A minibinder against a Pseudomonadota response regulatory domain

The surface this binder covers is mostly one helix of the target, a response regulatory domain-containing protein from Pseudomonadota. The helix exposes a hydrophobic strip bordered by charged side chains, and the site extends onto a neighboring strand. All structures and binding effects described here are computed, and none has been measured.

Target sequence: MDTTGMPFDVLIVEDNFIIGLDTEMILRDLGVASVRLATDASAALRAIDAQLPDFALIDVDLGNSSGYEVAAILAQRDVPFAFATGYAELQAPPPLLRGARIVGKPYTIDSLRNLLTRAK

Starting binder, 64 residues: PPSAMEEFLAIVRRRAGADGDPEGAARRIREDEGQILAAFDRFFRPKLPPEEYERYRAELAREL

A model of the two together, with the target as the first chain:
């Protein structure tokens, strides 16, 4: 985290182009200096290997792979993260998500601000 | 230094994957042009003087 309490480098794991664009714009408005995108779990794991992020926002439903694999690696590395989820999972999250930070899509600046200011 | 439009367009192109797949990126941008312009409006209209905003908005529409 930098001196403002915002994480310096945030990894977004999201395969939807417009959602990813909106998310990056919100994060930049909040003062996040570095925003990286991974469109699937393999790309996310490569990004983590290249540079450990300060926070990760992981879509729970990534195409041919699960965001849970990415989350498990981040948990092993003590990197704070949150799952992004749609309406159904927000209402009744599966047991694997219990205790995890969860944010609903679509995001607002306030929902992401609250998420990031409570990171670690 | 890059303008607000140039910085936004660079983000759009990076998100679309232009470095690795320029033809696919161009297609994604064309398909979502309206939503991309709406994102520019949402994030930059409150930050720029009105004349500057309208100029960059028009330029962005031409560049997409």
């Amino acid at each position: 985290m930098d001196t403002t309490g915002m994480p310096f480098d945030v990894l977004i794991v999201e395969d939807n182009f417009i959602i990813g664009l909106d998310t990056e714009m919100i994060l930049r408005d909040l003062g996040v200096a570095s925003v990286r995108l991974a469109t699937d779990a393999s790309a996310a794991l490569r990004a983590i290997d290249a540079q450990l992020p300060d926070f990760a926002l992981i879509d729970v439903d990534l195409g041919n792979s699960s965001g849970y694999e990415v989350a498990a690696i981040l948990a092993q590395r003590d990197v704070p993260f949150a799952f992004a989820t749609g309406y159904a999972e927000l209402q009744a999250p599966p047991p694997l998500l219990r205790g995890a930070r969860i944010v609903g899509k679509p995001y607002t600046i306030d929902s992401l601000r609250n998420l990031l200011t409570r990171a670690k | 230094p890059p303008s607000a439009m140039e910085e936004f367009l660079a983000i759009v192109r990076r998100r679309a994957g232009a470095d690795g797949d320029p033809e696919g990126a161009a297609r994604r941008i064309r398909e979502d042009e309206g939503q991309i312009l709406a994102a520019f409006d949402r994030f930059f209209r409150p930050k720029l003087p009105p004349e500057e905003y309208e100029r960059y908005r028009a330029e962005l529409a031409r560049e997409l």

The target's strip consists of Phe17, Ile18, Leu21, Met25 and Ile26, with Asp22, Glu24, Arg28 and Asp29 alongside and Leu37 on the strand. The binder lays its first two helices over it. Each step mutates the parent sequence, meaning the best design so far.

Step 1. With F8M, F43W and F44V together, the binder is predicted to hold the target more loosely. All three original phenylalanines lie against the target's Met25, with Phe8 also reaching Leu21 and Phe43 reaching Ile26. The variant cannot be placed reliably on the target. Reshaping this aromatic cluster probably spoils the fit, though no single mutation can be blamed.

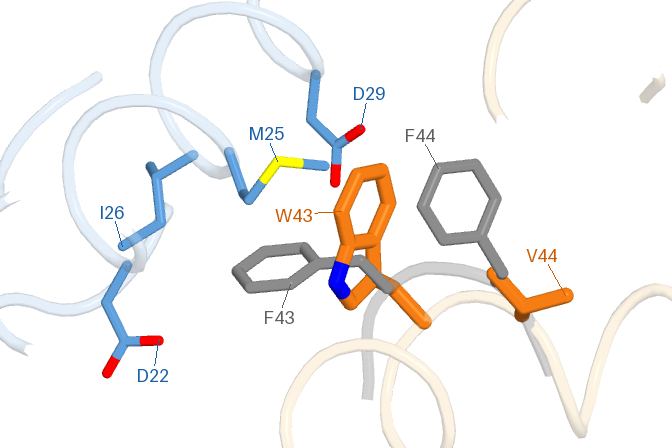
F43W and F44V near target Asp22, Met25, Ile26 and Asp29, with the variant laid onto the parent's pose; old side chains are gray, new ones orange and target residues blue. Dashes in these pictures mark polar contacts in a single prediction; the text goes by what most predictions agree on, which may be fewer bonds.

Step 2. The variant carrying E6A, Q35E and Y53F has lower predicted affinity than the parent sequence, and its position on the target is uncertain. Of the replaced binder residues, only Gln35 has a regular partner, the target's Ile18. A new carboxylate beside that hydrophobic residue could be unfavorable, but the other mutations may act through the fold.

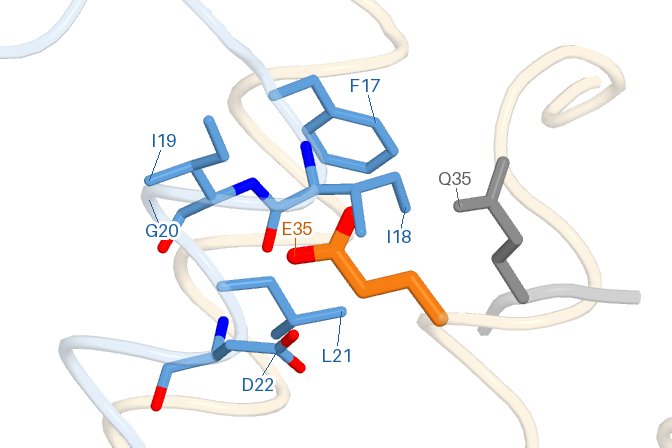
Q35E beside target Phe17 through Asp22, with the variant laid onto the parent's pose.

Step 3. A16E underperforms the parent sequence in the prediction. The binder's Ala16 rests against the target's Phe17, and with glutamate there, no dependable binding arrangement emerges. A longer, charged side chain likely suits that ring less well than a methyl group does.

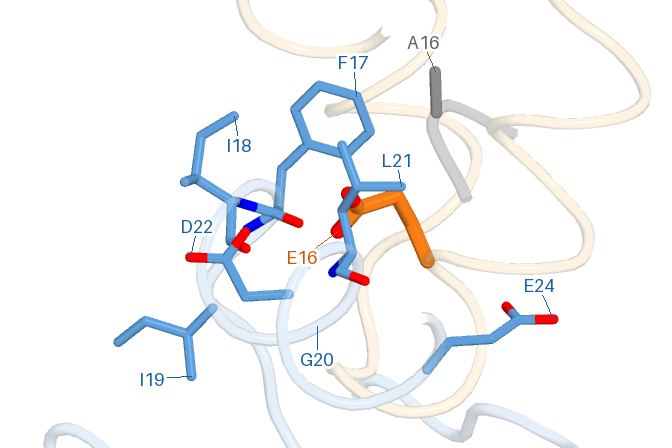
A16E near target Phe17, Leu21 and Glu24, with the variant laid onto the parent's pose.

Step 4. With R30S, the binder is expected to bind about as tightly as before. Neither arginine nor serine at this position on its second helix engages the target. The starting design remains the parent sequence.

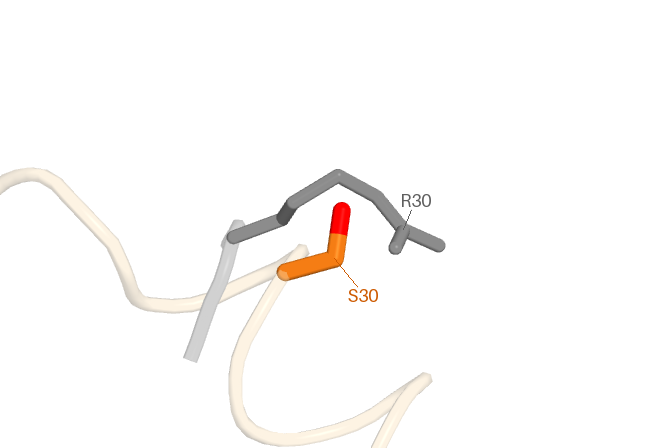
R30S, with no target residue close enough to draw.

Step 5. For D32A, computed affinity increases. Like the aspartate it replaces, the binder's Ala32 touches the target's Phe17 and Ile18, so the benefit may come from removing a charge beside hydrophobic groups. The binder's Arg15 also gains a hydrogen bond to the backbone of target Val35. This variant becomes the parent sequence.

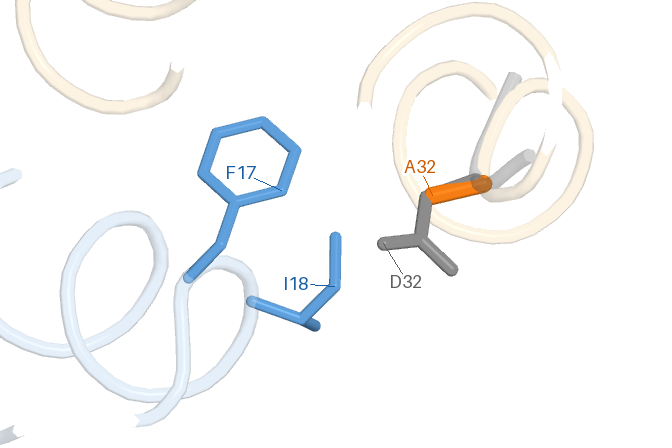
D32A beside target Phe17 and Ile18.

Step 6. Combining R15N, A32D and E33R gives a binder predicted to outperform the parent sequence by a wide margin. Asn15 keeps the arginine's contacts with the target's Phe17 and Leu37, exchanges the salt bridge to Glu24 for a hydrogen bond, and gives up the backbone bond to Val35. The binder's Asp32 returns against target Phe17 and Ile18, undoing step 5, while position 33 stays off the interface. A compact amide may fit better than arginine, but its effect cannot be separated from that of the charge changes. All three mutations are carried forward.

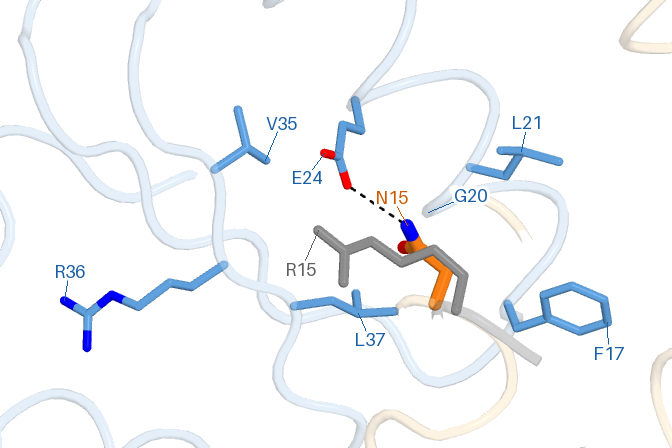
R15N among target Phe17, Gly20, Leu21, Glu24 and Val35 through Leu37.

Step 7. With R42N, predicted binding is far looser. The binder's Arg42 forms a salt bridge with the target's Asp22, whereas the shorter, neutral asparagine finds no lasting partner. Neighboring Phe43 also shifts, leaving target Asp22 and Ile26 for Asp29. Arginine seems to supply both the reach and the charge needed here.

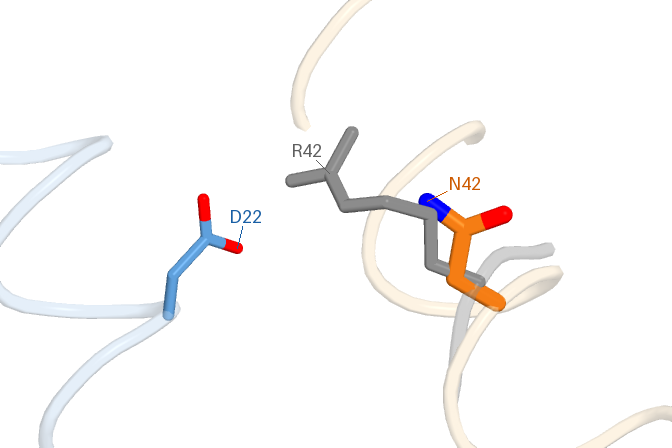
R42N opposite target Asp22.

Step 8. The I11N variant shows a large drop in computed affinity. The binder's Ile11 nestles among the target's Glu24, Met25 and Arg28, and with asparagine the complex no longer settles into a trustworthy arrangement. Glutamate and arginine have hydrocarbon stems beneath their charged tips, so this spot is probably more hydrophobic than it looks.

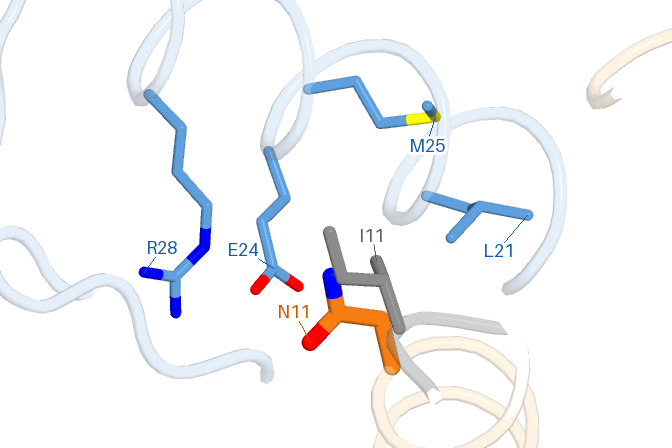
I11N near target Leu21, Glu24, Met25 and Arg28.

Step 9. Together, I11H, N15V and F43H are predicted to underperform the parent sequence. His11 keeps the isoleucine's neighbors and adds hydrogen bonds to the target's Glu24 and Arg28. Val15 touches target Phe17, Leu21 and Leu37 but cannot hydrogen-bond to Glu24. His43 bonds to target Asp22 and stays against Met25, but loses Ile26. The new polar bonds apparently fail to repay what the set gives up.

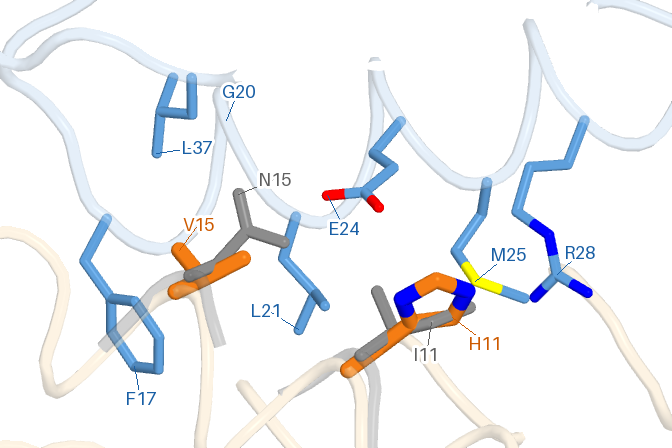
I11H and N15V near target Phe17, Leu21, Glu24, Met25, Arg28 and Leu37.

Step 10. With A39I, the binder is expected to bind more tightly. Its Ala39 only grazes the target's Leu21 and Asp22, while isoleucine makes full contact with both, probably filling a gap at the interface. The binder's Phe43 meanwhile trades target Asp22 for Asp29. A39I joins the parent sequence.

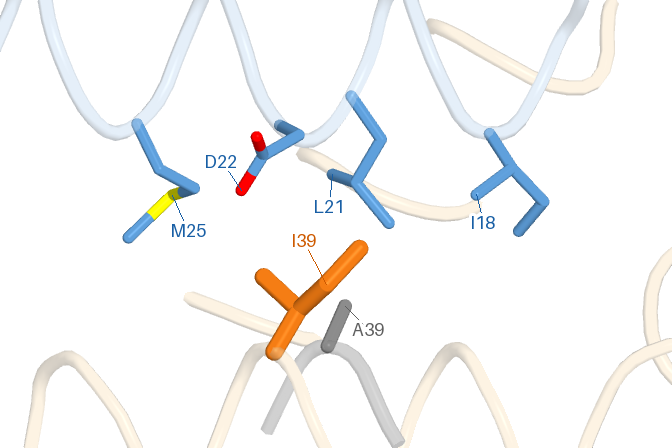
A39I among target Ile18, Leu21, Asp22 and Met25.

Step 11. The variant with F8M, R42I and F43Y has reduced predicted affinity. Met8 keeps the target's Met25 and adds Leu21, and Tyr43 preserves the phenylalanine's contacts while hydrogen-bonding to Asp22. Ile42, however, forfeits the salt bridge to that aspartate, and the binder's Arg28 leaves target Phe17. Given step 7, the missing bridge is the likeliest cause, although it is not isolated here.

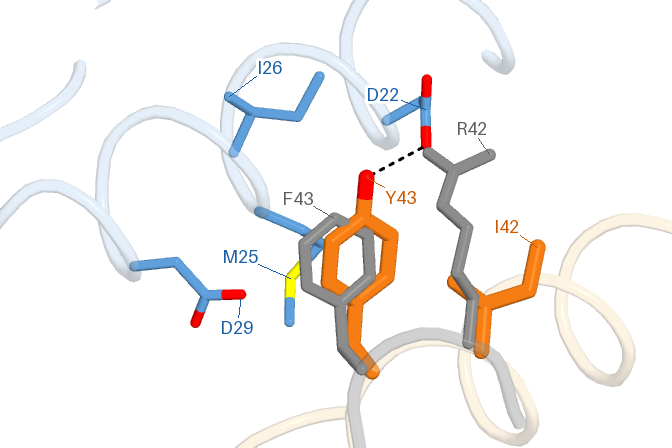
F43Y and R42I near target Asp22, Met25, Ile26 and Asp29.

Step 12. A4P performs like the parent sequence in the prediction and is not retained. Position 4 makes no regular contact either way, and lies near the start of the binder's first helix, where proline is often tolerated. Elsewhere, binder Ile36 picks up target Ile18 and binder Ile11 loses target Met25.

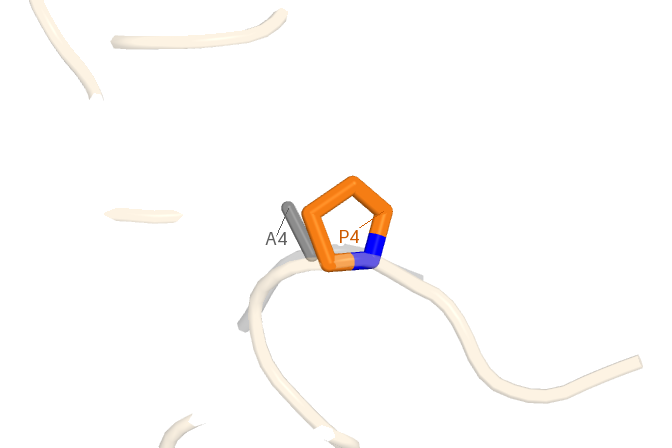
A4P, with no target residue close enough to draw.

Step 13. With I11Q, the modelled binder holds the target much more loosely. Glutamine still touches the target's Glu24 but loses Met25 and Arg28. Amides of two lengths have now fared badly at binder position 11, which points to a need for isoleucine's hydrophobic bulk.

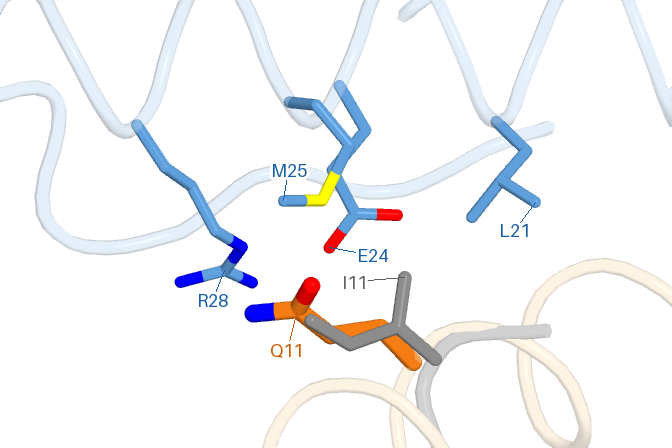
I11Q near target Leu21, Glu24, Met25 and Arg28.

Step 14. For V12Y, predicted affinity falls sharply. The binder's Val12 sits against the target's Phe17 and Leu21, and the tyrosine variant has no well-defined placement. The ring is probably too large for the space between the helices.

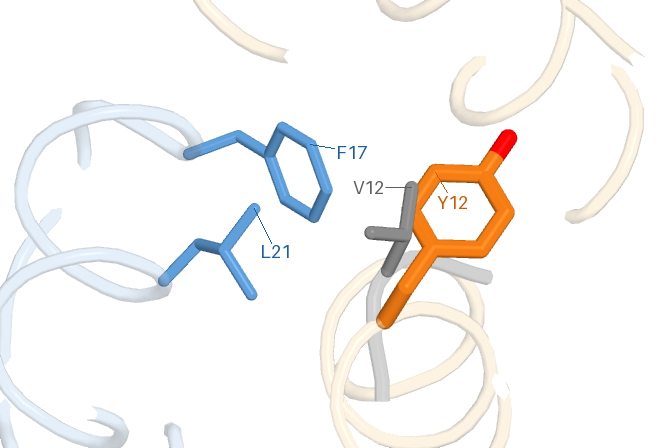
V12Y beside target Phe17 and Leu21.

Step 15. F44R is computed to perform on a par with the parent sequence, which stays unchanged. The binder trades phenylalanine's contact with the target's Met25 for a salt bridge to Asp29, and the two may roughly cancel. Binder Phe43 moves from target Asp29 toward Asp22, and binder Arg28 loses target Phe17.

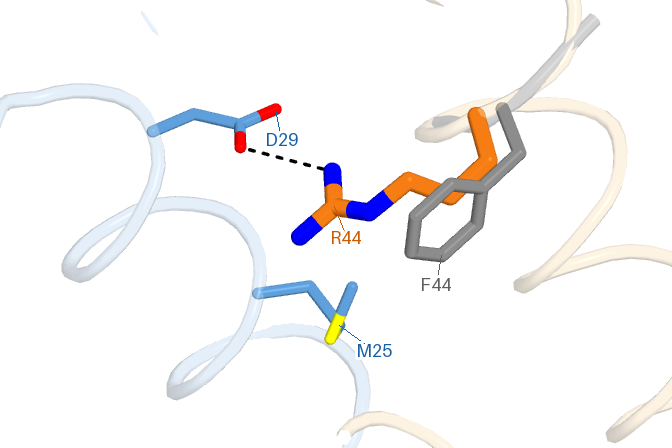
F44R near target Met25 and Asp29.

Step 16. With N15D, D32Q and F43Q, predicted binding is about as tight as before, and the set is not kept. Asp15 holds on to the target's Phe17 and Leu37, but loses Leu21 and replaces the hydrogen bond to Glu24 with a close like charge. Gln32 still touches target Ile18, and Gln43 retains only Met25. The binder's Arg14 gains a hydrogen bond to the backbone of target Val35, but the contacts do not really explain why the losses cost so little.

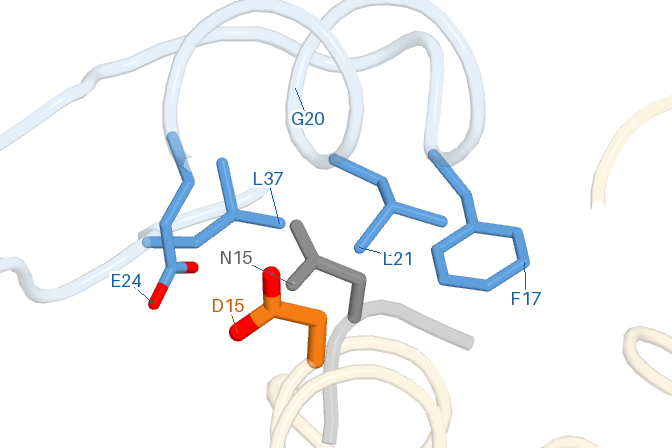
N15D near target Phe17, Gly20, Leu21, Glu24 and Leu37.

Step 17. The variant with R14Y, I36V and K47Q matches the parent sequence in computed affinity and does not replace it. Tyr14 gives up the salt bridge to the target's Glu24, escapes the like charge of its Arg28, and lies against Leu37, hydrogen-bonding to that residue's backbone. Val36 keeps target Phe17 and Leu21, while Gln47 only brushes Asp29, a former salt-bridge partner. Binder Ile29 and Asp32 also gain target Phe17, so new contacts may offset the lost bridges.

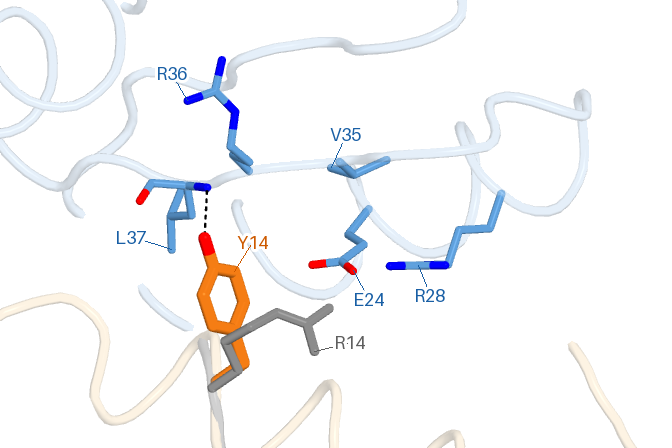
R14Y near target Glu24, Arg28 and Val35 through Leu37.

Step 18. F43M is predicted to perform much like the parent sequence and is not adopted. Methionine keeps the target's Met25 and Asp29 but loses Ile26, while binder Asp32 gains target Phe17. An aromatic ring appears dispensable at position 43.

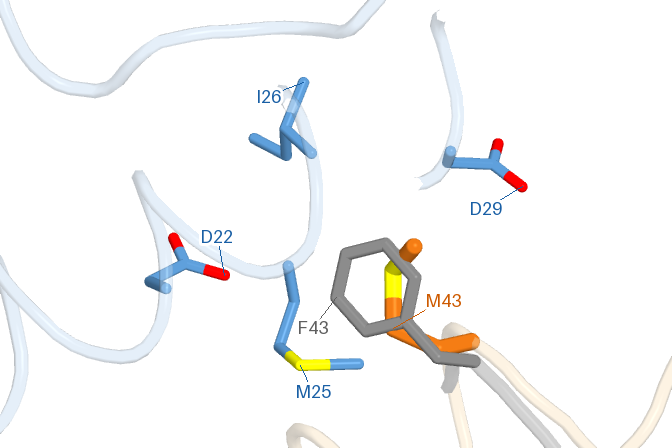
F43M near target Asp22, Met25, Ile26 and Asp29.

The best design overall comes from step 10 and differs from the start by R15N, E33R and A39I. It is predicted to bind far better than the starting design, with a confidently modelled interface.

Final binder: PPSAMEEFLAIVRRNAGADGDPEGAARRIREDRGQILAIFDRFFRPKLPPEEYERYRAELAREL

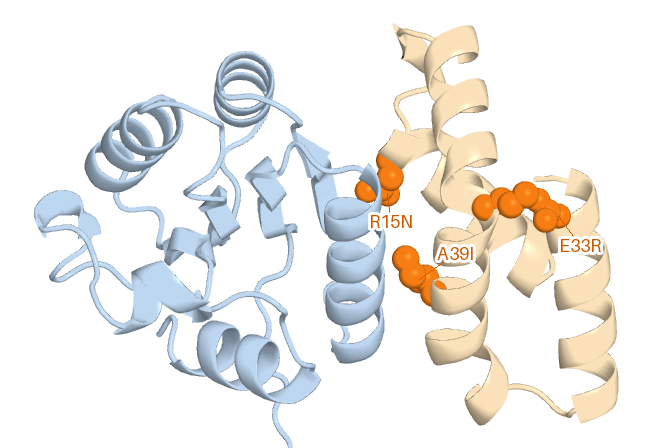
The final complex, with the target pale blue, the binder pale orange and side chains that differ from the start as orange spheres.

The predictions favor close-fitting hydrophobic side chains along the target's strip. On the binder, that means isoleucine at 11 against target Met25 and the stems of Glu24 and Arg28, valine at 12 and alanine at 16 against Phe17, and isoleucine at 39 against Leu21 and Asp22. They also favor the binder's Arg42, paired with target Asp22. Binder Asn15 and Arg33 belong to the largest gain, though neither is tested alone.

The binder's Phe8, Phe43 and Phe44 cover target Met25, with room for methionine at 43 or arginine at 44. The salt bridges from binder positions 14 and 47 look replaceable when other contacts form. What the predictions advise against is a polar amide at 11, a large ring at 12, a carboxylate at 16, and giving up the positive charge at 42.